The starting design was a 63-residue minibinder with three helices, set against a putative pterin-4-alpha-carbinolamine dehydratase from Zhouia amylolytica.

Target sequence: MSILSEDLIKIKLQELEYWDYIDGALHTSLDFKSFRDAFAMMTRIAFEAEAQNHHPDWSNVYNNLSIKLFTHDAGGVTEKDIKMATSIENIIKGE

Starting design: MSVSSFKRDVEARAAEAGLEGLSPEEQKEIIWREKQAVIASGEKLSREEMVAAIVERARRAAQ

A model of the two together, with the target as the first chain:
């Protein structure tokens, strides 16, 4: 389990529409049309997080969902975080 | 499902502002750098205020 360098993270995030690298973690802030849509998205993400055994640190206020991905065991961002971020993007895009 | 994101908002606003004299790669690098700086500042800004701050810093840095 290896922490990814900032340069490598930057490259991987160029392929992702929603994710930034901020303060040592992957972050996204998403605004949905409604609370219902935000909550439905959280439910779909929760299922994926269980499947990958890798869970986000997240918060929801009304139509906003903020997600932070970080590998605590490693003390940084790893391939697990990139994989989860990619999966979340696919869910959002309907893939 | 319709969604907007912070990253996309910054990109759209930067495109509207124009970062003249920079290659696409240079624009990405400046945006990346200024985004980190605004967030690391610890200043309590709304999402819209952060987007505006990042783009303005990038525009000034491009000069």
């Amino acid at each position: 389990m290896s922490i990814l360098s900032e340069d490598l993270i930057k490259i991987k995030l160029q392929e992702l529409e929603y994710w930034d690298y901020i303060d040592g973690a992957l972050h996204t802030s998403l605004d949905f049309k409604s609370f219902r849509d935000a909550f439905a998205m959280m439910t779909r993400i929760a299922f994926e997080a269980e499947a990958q055994n890798h869970h986000p640190d997240w918060s929801n206020v009304y139509n906003n969902l903020s997600i932070k991905l970080f590998t605590h065991d490693a003390g940084g961002v790893t391939e697990k975080d990139i994989k989860m971020a990619t999966s979340i993007e696919n869910i959002i895009k309907g893939e | 499902m319709s969604v907007s994101s912070f990253k996309r908002d910054v990109e759209a606003r930067a495109a509207e502002a124009g970062l003249e004299g920079l290659s696409p790669e240079e624009q990405k690098e400046i945006i990346w750098r200024e985004k980190q700086a605004v967030i690391a500042s610890g200043e309590k800004l709304s999402r819209e205020e952060m987007v505006a701050a990042i783009v303005e810093r990038a525009r000034r840095a491009a000069q």

All structures and binding effects described here were computed rather than measured. The binder's N-terminal segment ran along a target strand, with S4 and F6 making backbone hydrogen bonds to target D31 and S29. Binder M1 and V3 covered a largely hydrophobic patch formed by target Y18, L30, F32 and M41, while binder K7 bonded to the target backbone at L13, L16 and W19. Binder W32 lay against target L13 and Y21, and binder E29, K35 and R47 formed salt bridges with target K10, D20 and D31, respectively. Each mutant was compared with its parent, the best design up to that point.

## K35->L/R47->D

K35->L/R47->D likely gave a far poorer binder than the parent. Both basic residues had paired with target aspartates, and R47 had also bonded to the backbone of target S29. The mutant could not be placed reliably on the target. Removing two positive charges and bringing an acid toward target D31 plausibly suited this surface badly.

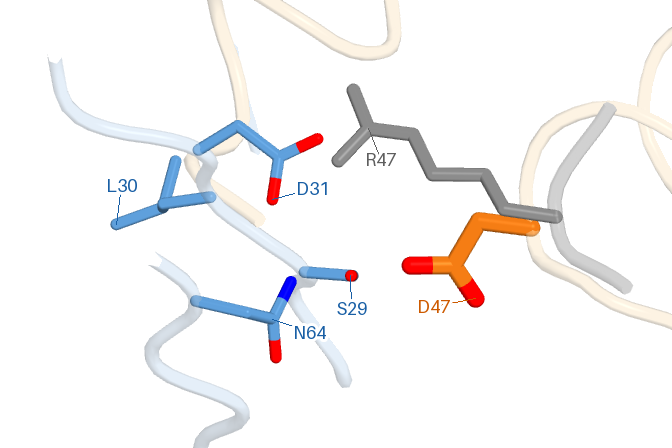
R47->D near target S29 and D31, with the mutant laid onto the parent's pose, the old side chain gray, the new one orange and target residues blue. Only one of the repeated predictions is pictured each time, with dashes for its possible hydrogen bonds; some don't hold up in repeat predictions, and the text doesn't count them.

## S5->A/F6->M

Predicted affinity for the S5->A/F6->M mutant stayed about the same, and the parent was retained. Binder position 5 left target Y18, and position 6 exchanged its backbone bond with target S29 for a glancing contact with D31. The binder shifted, forming new salt bridges to target D20 and K10 that may have offset the losses.

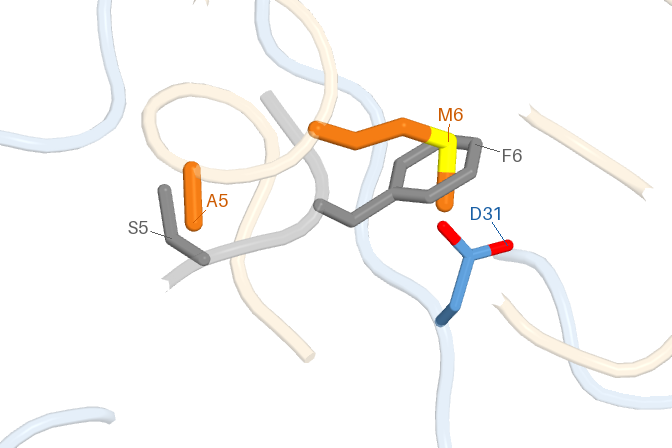
S5->A/F6->M near target D31, with the parent laid onto the new pose.

## E11->R/E29->L

Once E11->R/E29->L was introduced, the modelled interaction strengthened, and this mutant became the parent. In helix 2, binder E29 had paired with target K10, whereas leucine only grazed target I22 and D23. Position 11, in helix 1, made no lasting contact in either form. The pose shifted, giving binder K7 a salt bridge to target D20, so the gain may have come from reseating the binder.

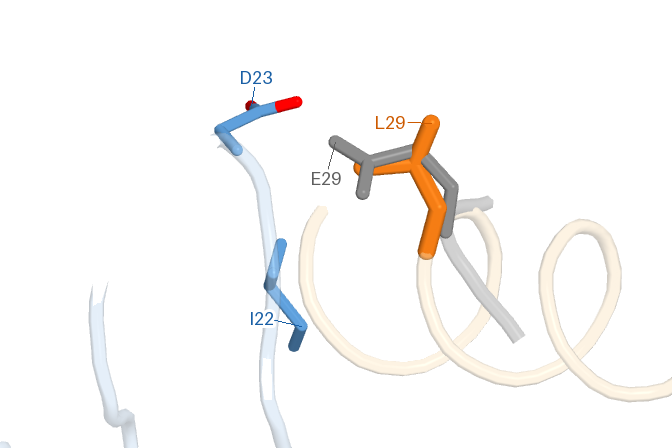
E29->L near target I22 and D23, with the previous parent laid onto the new pose.

## W32->N/K44->N

The W32->N/K44->N mutant probably bound much less strongly. In the parent, W32 of helix 2 rested on target I22 and H27, and the loop residue K44 lay against target Y62. With two asparagines, no dependable binding arrangement emerged. Such a short polar side chain presumably could not replace a broad indole ring or the long aliphatic stem of lysine, although the two effects were not separated.

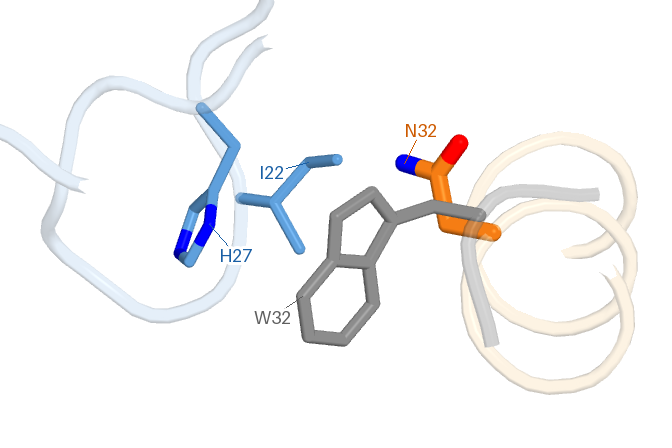
W32->N near target I22 and H27, with the mutant laid onto the parent's pose.

## V3->E/S4->D

V3->E/S4->D in the N-terminal loop likely made a far poorer binder. Binder V3 had nestled among target Y18, L30, D31 and F32, and S4 had paired with the backbone of target D31. The mutant's position on the target was uncertain. Burying a charge in a hydrophobic patch and placing another beside a target aspartate could each have been costly.

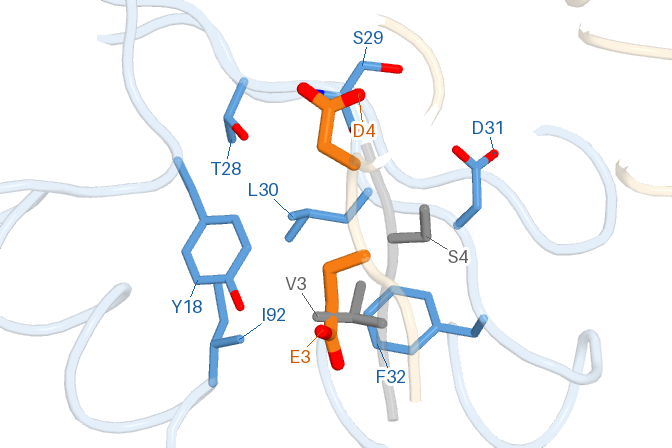
V3->E/S4->D beside target Y18, L30, D31 and F32.

## R47->V/V51->Y

Predicted affinity went up with R47->V/V51->Y, and both helix 3 swaps were carried forward. Binder R47 had no persistent contact in the parent, whereas valine settled against target D31. Position 51 stayed clear of the target before and after. Binder F6 and K7 regained their bonds to the backbones of target S29 and L13, suggesting that the compact valine let the binder sit more snugly, though a contribution from tyrosine could not be excluded.

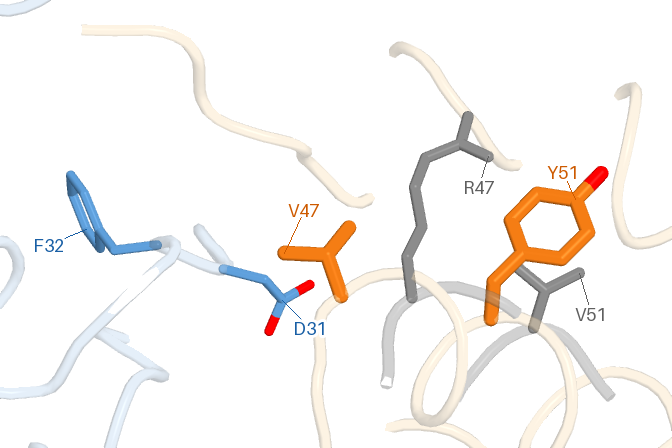
R47->V/V51->Y with target D31 and F32.

## S5->E/I39->V

With S5->E/I39->V in place, the computed interaction weakened sharply. The glutamate kept the serine's contact with target Y18 and also reached L30, while valine in helix 2 met target V61 and N64 as isoleucine had. Binder R8 lost its hydrogen bond to target Y18. A carboxylate at the edge of the hydrophobic patch was one plausible cause, and thinner packing at binder position 39 another.

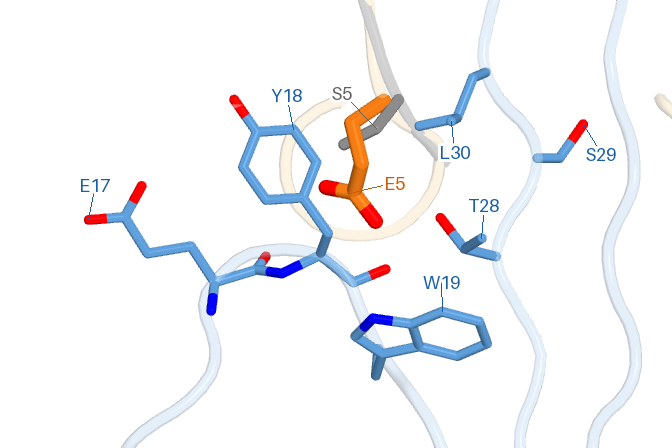
S5->E beside target E17, Y18 and L30.

## K7->L/K44->M

The K7->L/K44->M mutant was predicted to bind less strongly. From helix 1, binder K7 had donated hydrogen bonds to the target backbone at L13, L16 and W19. Leucine, which has no side-chain donor, merely brushed target D20. Methionine preserved the loop's contact with target Y62, making the loss of K7 the likelier explanation.

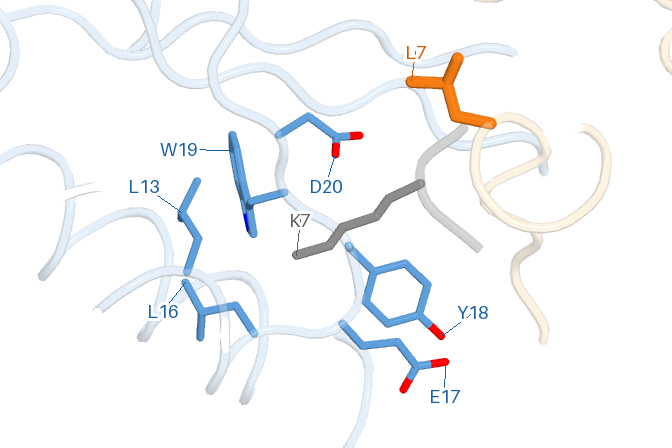
K7->L beside target L13, L16, W19 and D20.

## K28->M/K44->V

K28->M/K44->V likely produced a much poorer binder than the parent. Binder K28, in helix 2, had made a salt bridge to target D20 and a hydrogen bond to the backbone of Y21, whereas methionine offered only packing against target I22. Valine still met target Y62, but its binder neighbour L45 lost a backbone bond to target N63. Either set of missing polar contacts could have mattered.

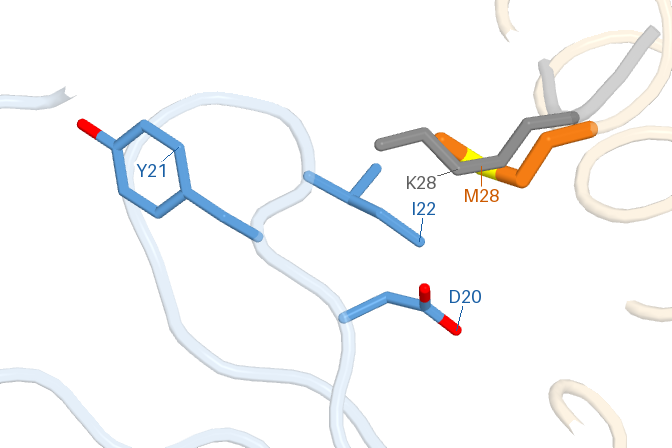
K28->M beside target D20, Y21 and I22.

## F6->Y/K44->W

Predicted affinity fell steeply for the F6->Y/K44->W mutant. Tyrosine lay against target Y18, D20 and S29, but without the backbone bond that phenylalanine had made to S29. Tryptophan hardly reached target Y62, the lysine's former partner, and the bond from binder L45 to target N63 disappeared again. The added bulk may have disturbed backbone alignment at both sites.

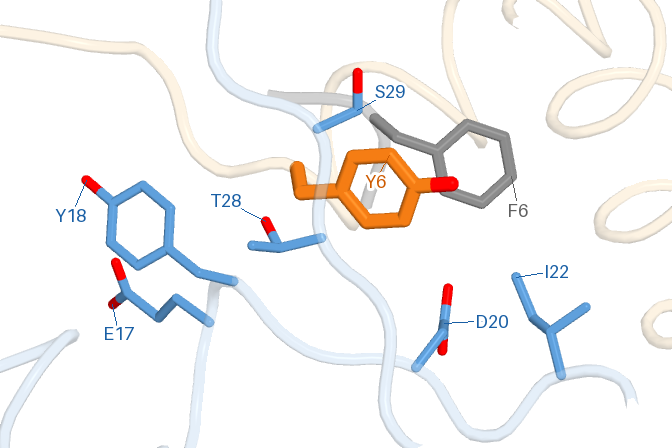
F6->Y beside target Y18, D20 and S29.

## M1->R/L29->V

Once M1->R/L29->V was introduced, the modelled interaction weakened. Binder M1 had rested on target F32 and D37, and arginine found no stable partner despite that nearby acid. Shortening binder L29 removed a marginal contact with target I22. The site at the binder's N-terminus thus appeared to suit nonpolar packing better than charge, though either swap might have contributed.

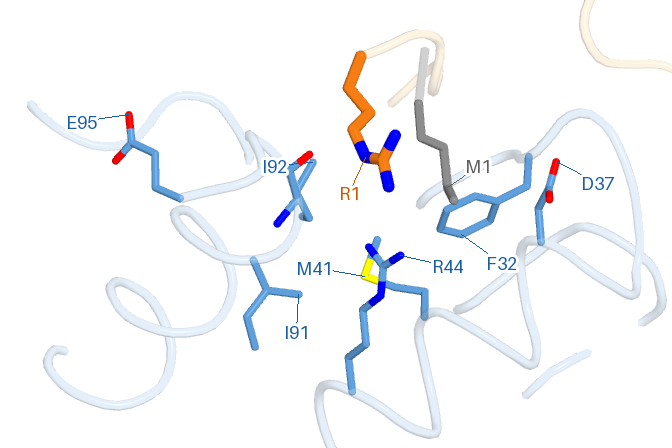
M1->R near target F32, D37, M41 and R44.

## S2->Q/R13->M

The S2->Q/R13->M mutant was expected to bind more strongly and became the new parent. Glutamine in the N-terminal loop just reached target F32 and K33, where serine had made no regular contact. In helix 1, methionine gave up the arginine's faint contact with target D31. These small changes did not explain the gain.

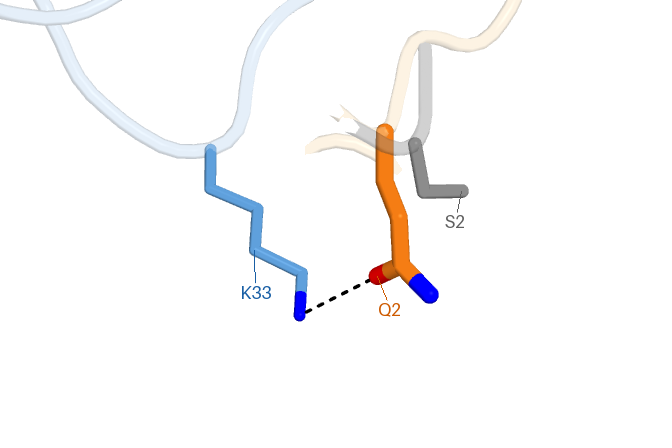
S2->Q beside target K33.

## V3->E/V47->D

V3->E/V47->D likely left a far poorer binder. Of the valine's target partners Y18, L30 and F32, glutamate at position 3 kept only F32. At binder position 47, packing against target D31 gave way to light contacts with D31, F32 and N63. As with earlier acids at these positions, the probable costs were lost hydrophobic packing and repulsion from target D31.

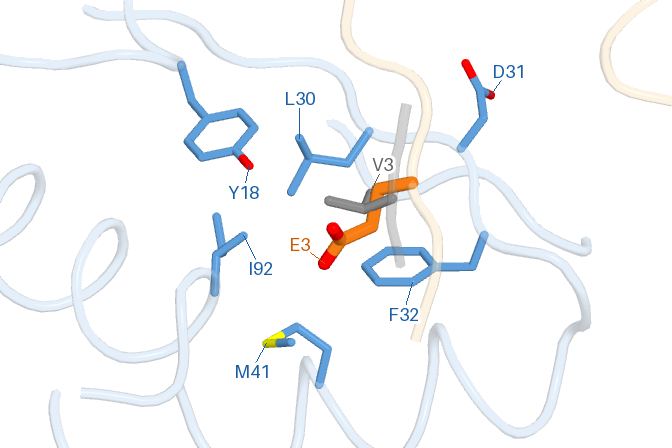
V3->E beside target Y18, L30 and F32.

## F6->Q/L29->P

Predicted affinity dropped markedly with F6->Q/L29->P. Binder F6 had leaned on target D20 and bonded to the backbone of S29, whereas glutamine only skimmed S29. Proline lost the leucine's slight contact with target I22 and, lacking an amide hydrogen, may have distorted helix 2. Consistent with this, the adjacent binder K28 lost its bond to target Y21.

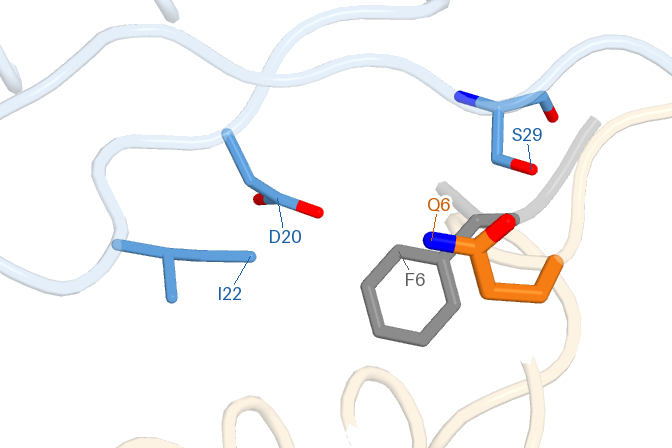
F6->Q beside target D20, I22 and S29.

## K35->R/L45->V

After K35->R/L45->V, the computed interaction weakened greatly. Arginine reproduced the lysine's hydrogen bonds to target S29 and its salt bridge to D31. Valine, however, lost the loop's backbone bond to target N63 and made only slight contact with Y62 and N63. Its branching near the backbone may have reshaped the loop, although a poorer fit of the larger arginine remained possible.

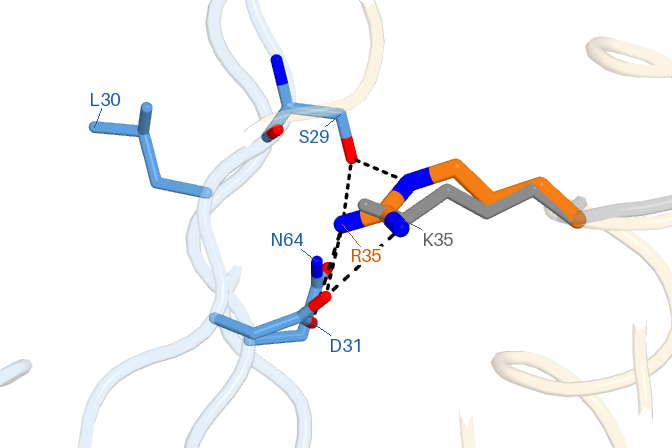
K35->R beside target S29 and D31.

## F6->Y/K44->P

The F6->Y/K44->P mutant was predicted to bind far less strongly. Tyrosine retained the phenylalanine's contacts with target D20 and S29, and proline still lay against target Y62. Elsewhere, binder K7 lost its packing against target D20, and binder K28 its bond to target Y21. The contacts accounted poorly for so large a decline.

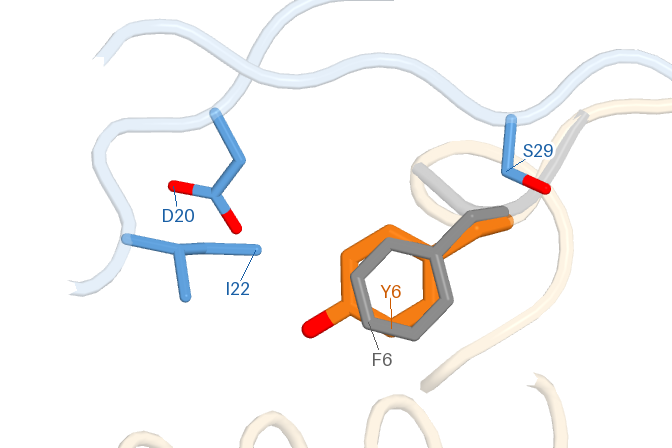
F6->Y beside target D20, I22 and S29.

## K35->Y/V47->D

K35->Y/V47->D likely yielded a much poorer binder than the parent. Tyrosine stayed against target S29 but lost the hydrogen bonds to it, and replaced the salt bridge to target D31 with a neutral hydrogen bond. Aspartate at binder position 47 lost the valine's hold on D31. That target acid had thus lost a positive partner and gained a negative neighbour, which plausibly explained the result.

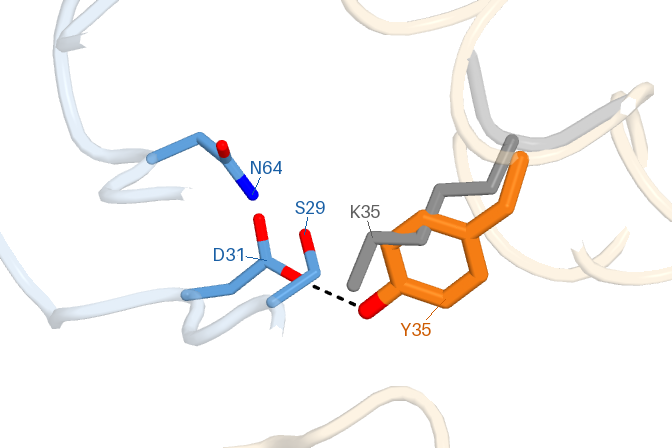
K35->Y beside target S29, D31 and N64.

## The resulting design

The best design was the S2->Q/R13->M mutant, which also carried E11->R/E29->L and R47->V/V51->Y. It was predicted to bind far better than the starting design, and its interface was modelled with confidence.

Final design: MQVSSFKRDVRAMAAEAGLEGLSPEEQKLIIWREKQAVIASGEKLSVEEMYAAIVERARRAAQ

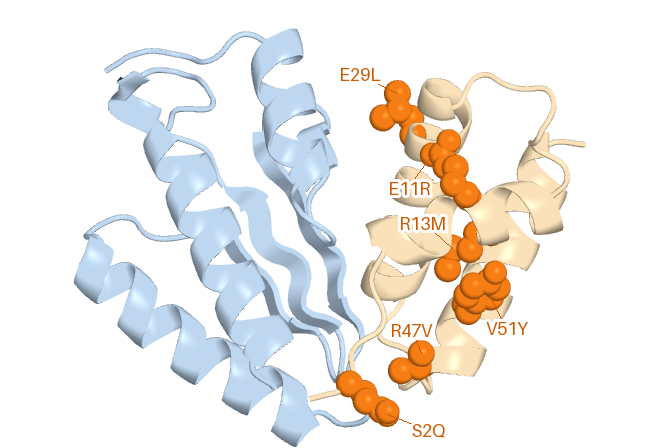
The final complex, with the target pale blue, the binder pale orange and side chains that differ from the start as orange spheres.

Because swaps came in pairs, preferences at single positions remained inferences. The predictions favored a binder with nonpolar M1 and V3 over the target patch of Y18, L30, F32 and M41, and with the backbones of positions 4 and 6 paired to target D31 and S29. They favored lysine at binder position 7 for the target backbone at L13, L16 and W19, at 28 for target D20, and at 35 for target S29 and D31. Packing came from a large aromatic at binder position 32 against target I22 and H27, isoleucine at 39 against target V61 and N64, and a small nonpolar residue at 47 against target D31. The binder loop fared best with K44 and L45 beside target Y62 and N63.

The predictions disfavored mutants that placed acids at binder positions 3, 4, 5 or 47, replaced the interface lysines, put tyrosine or glutamine at position 6, or introduced proline into helix 2. The predicted gains came from swaps at the margins of the final interface that left its central side chains intact.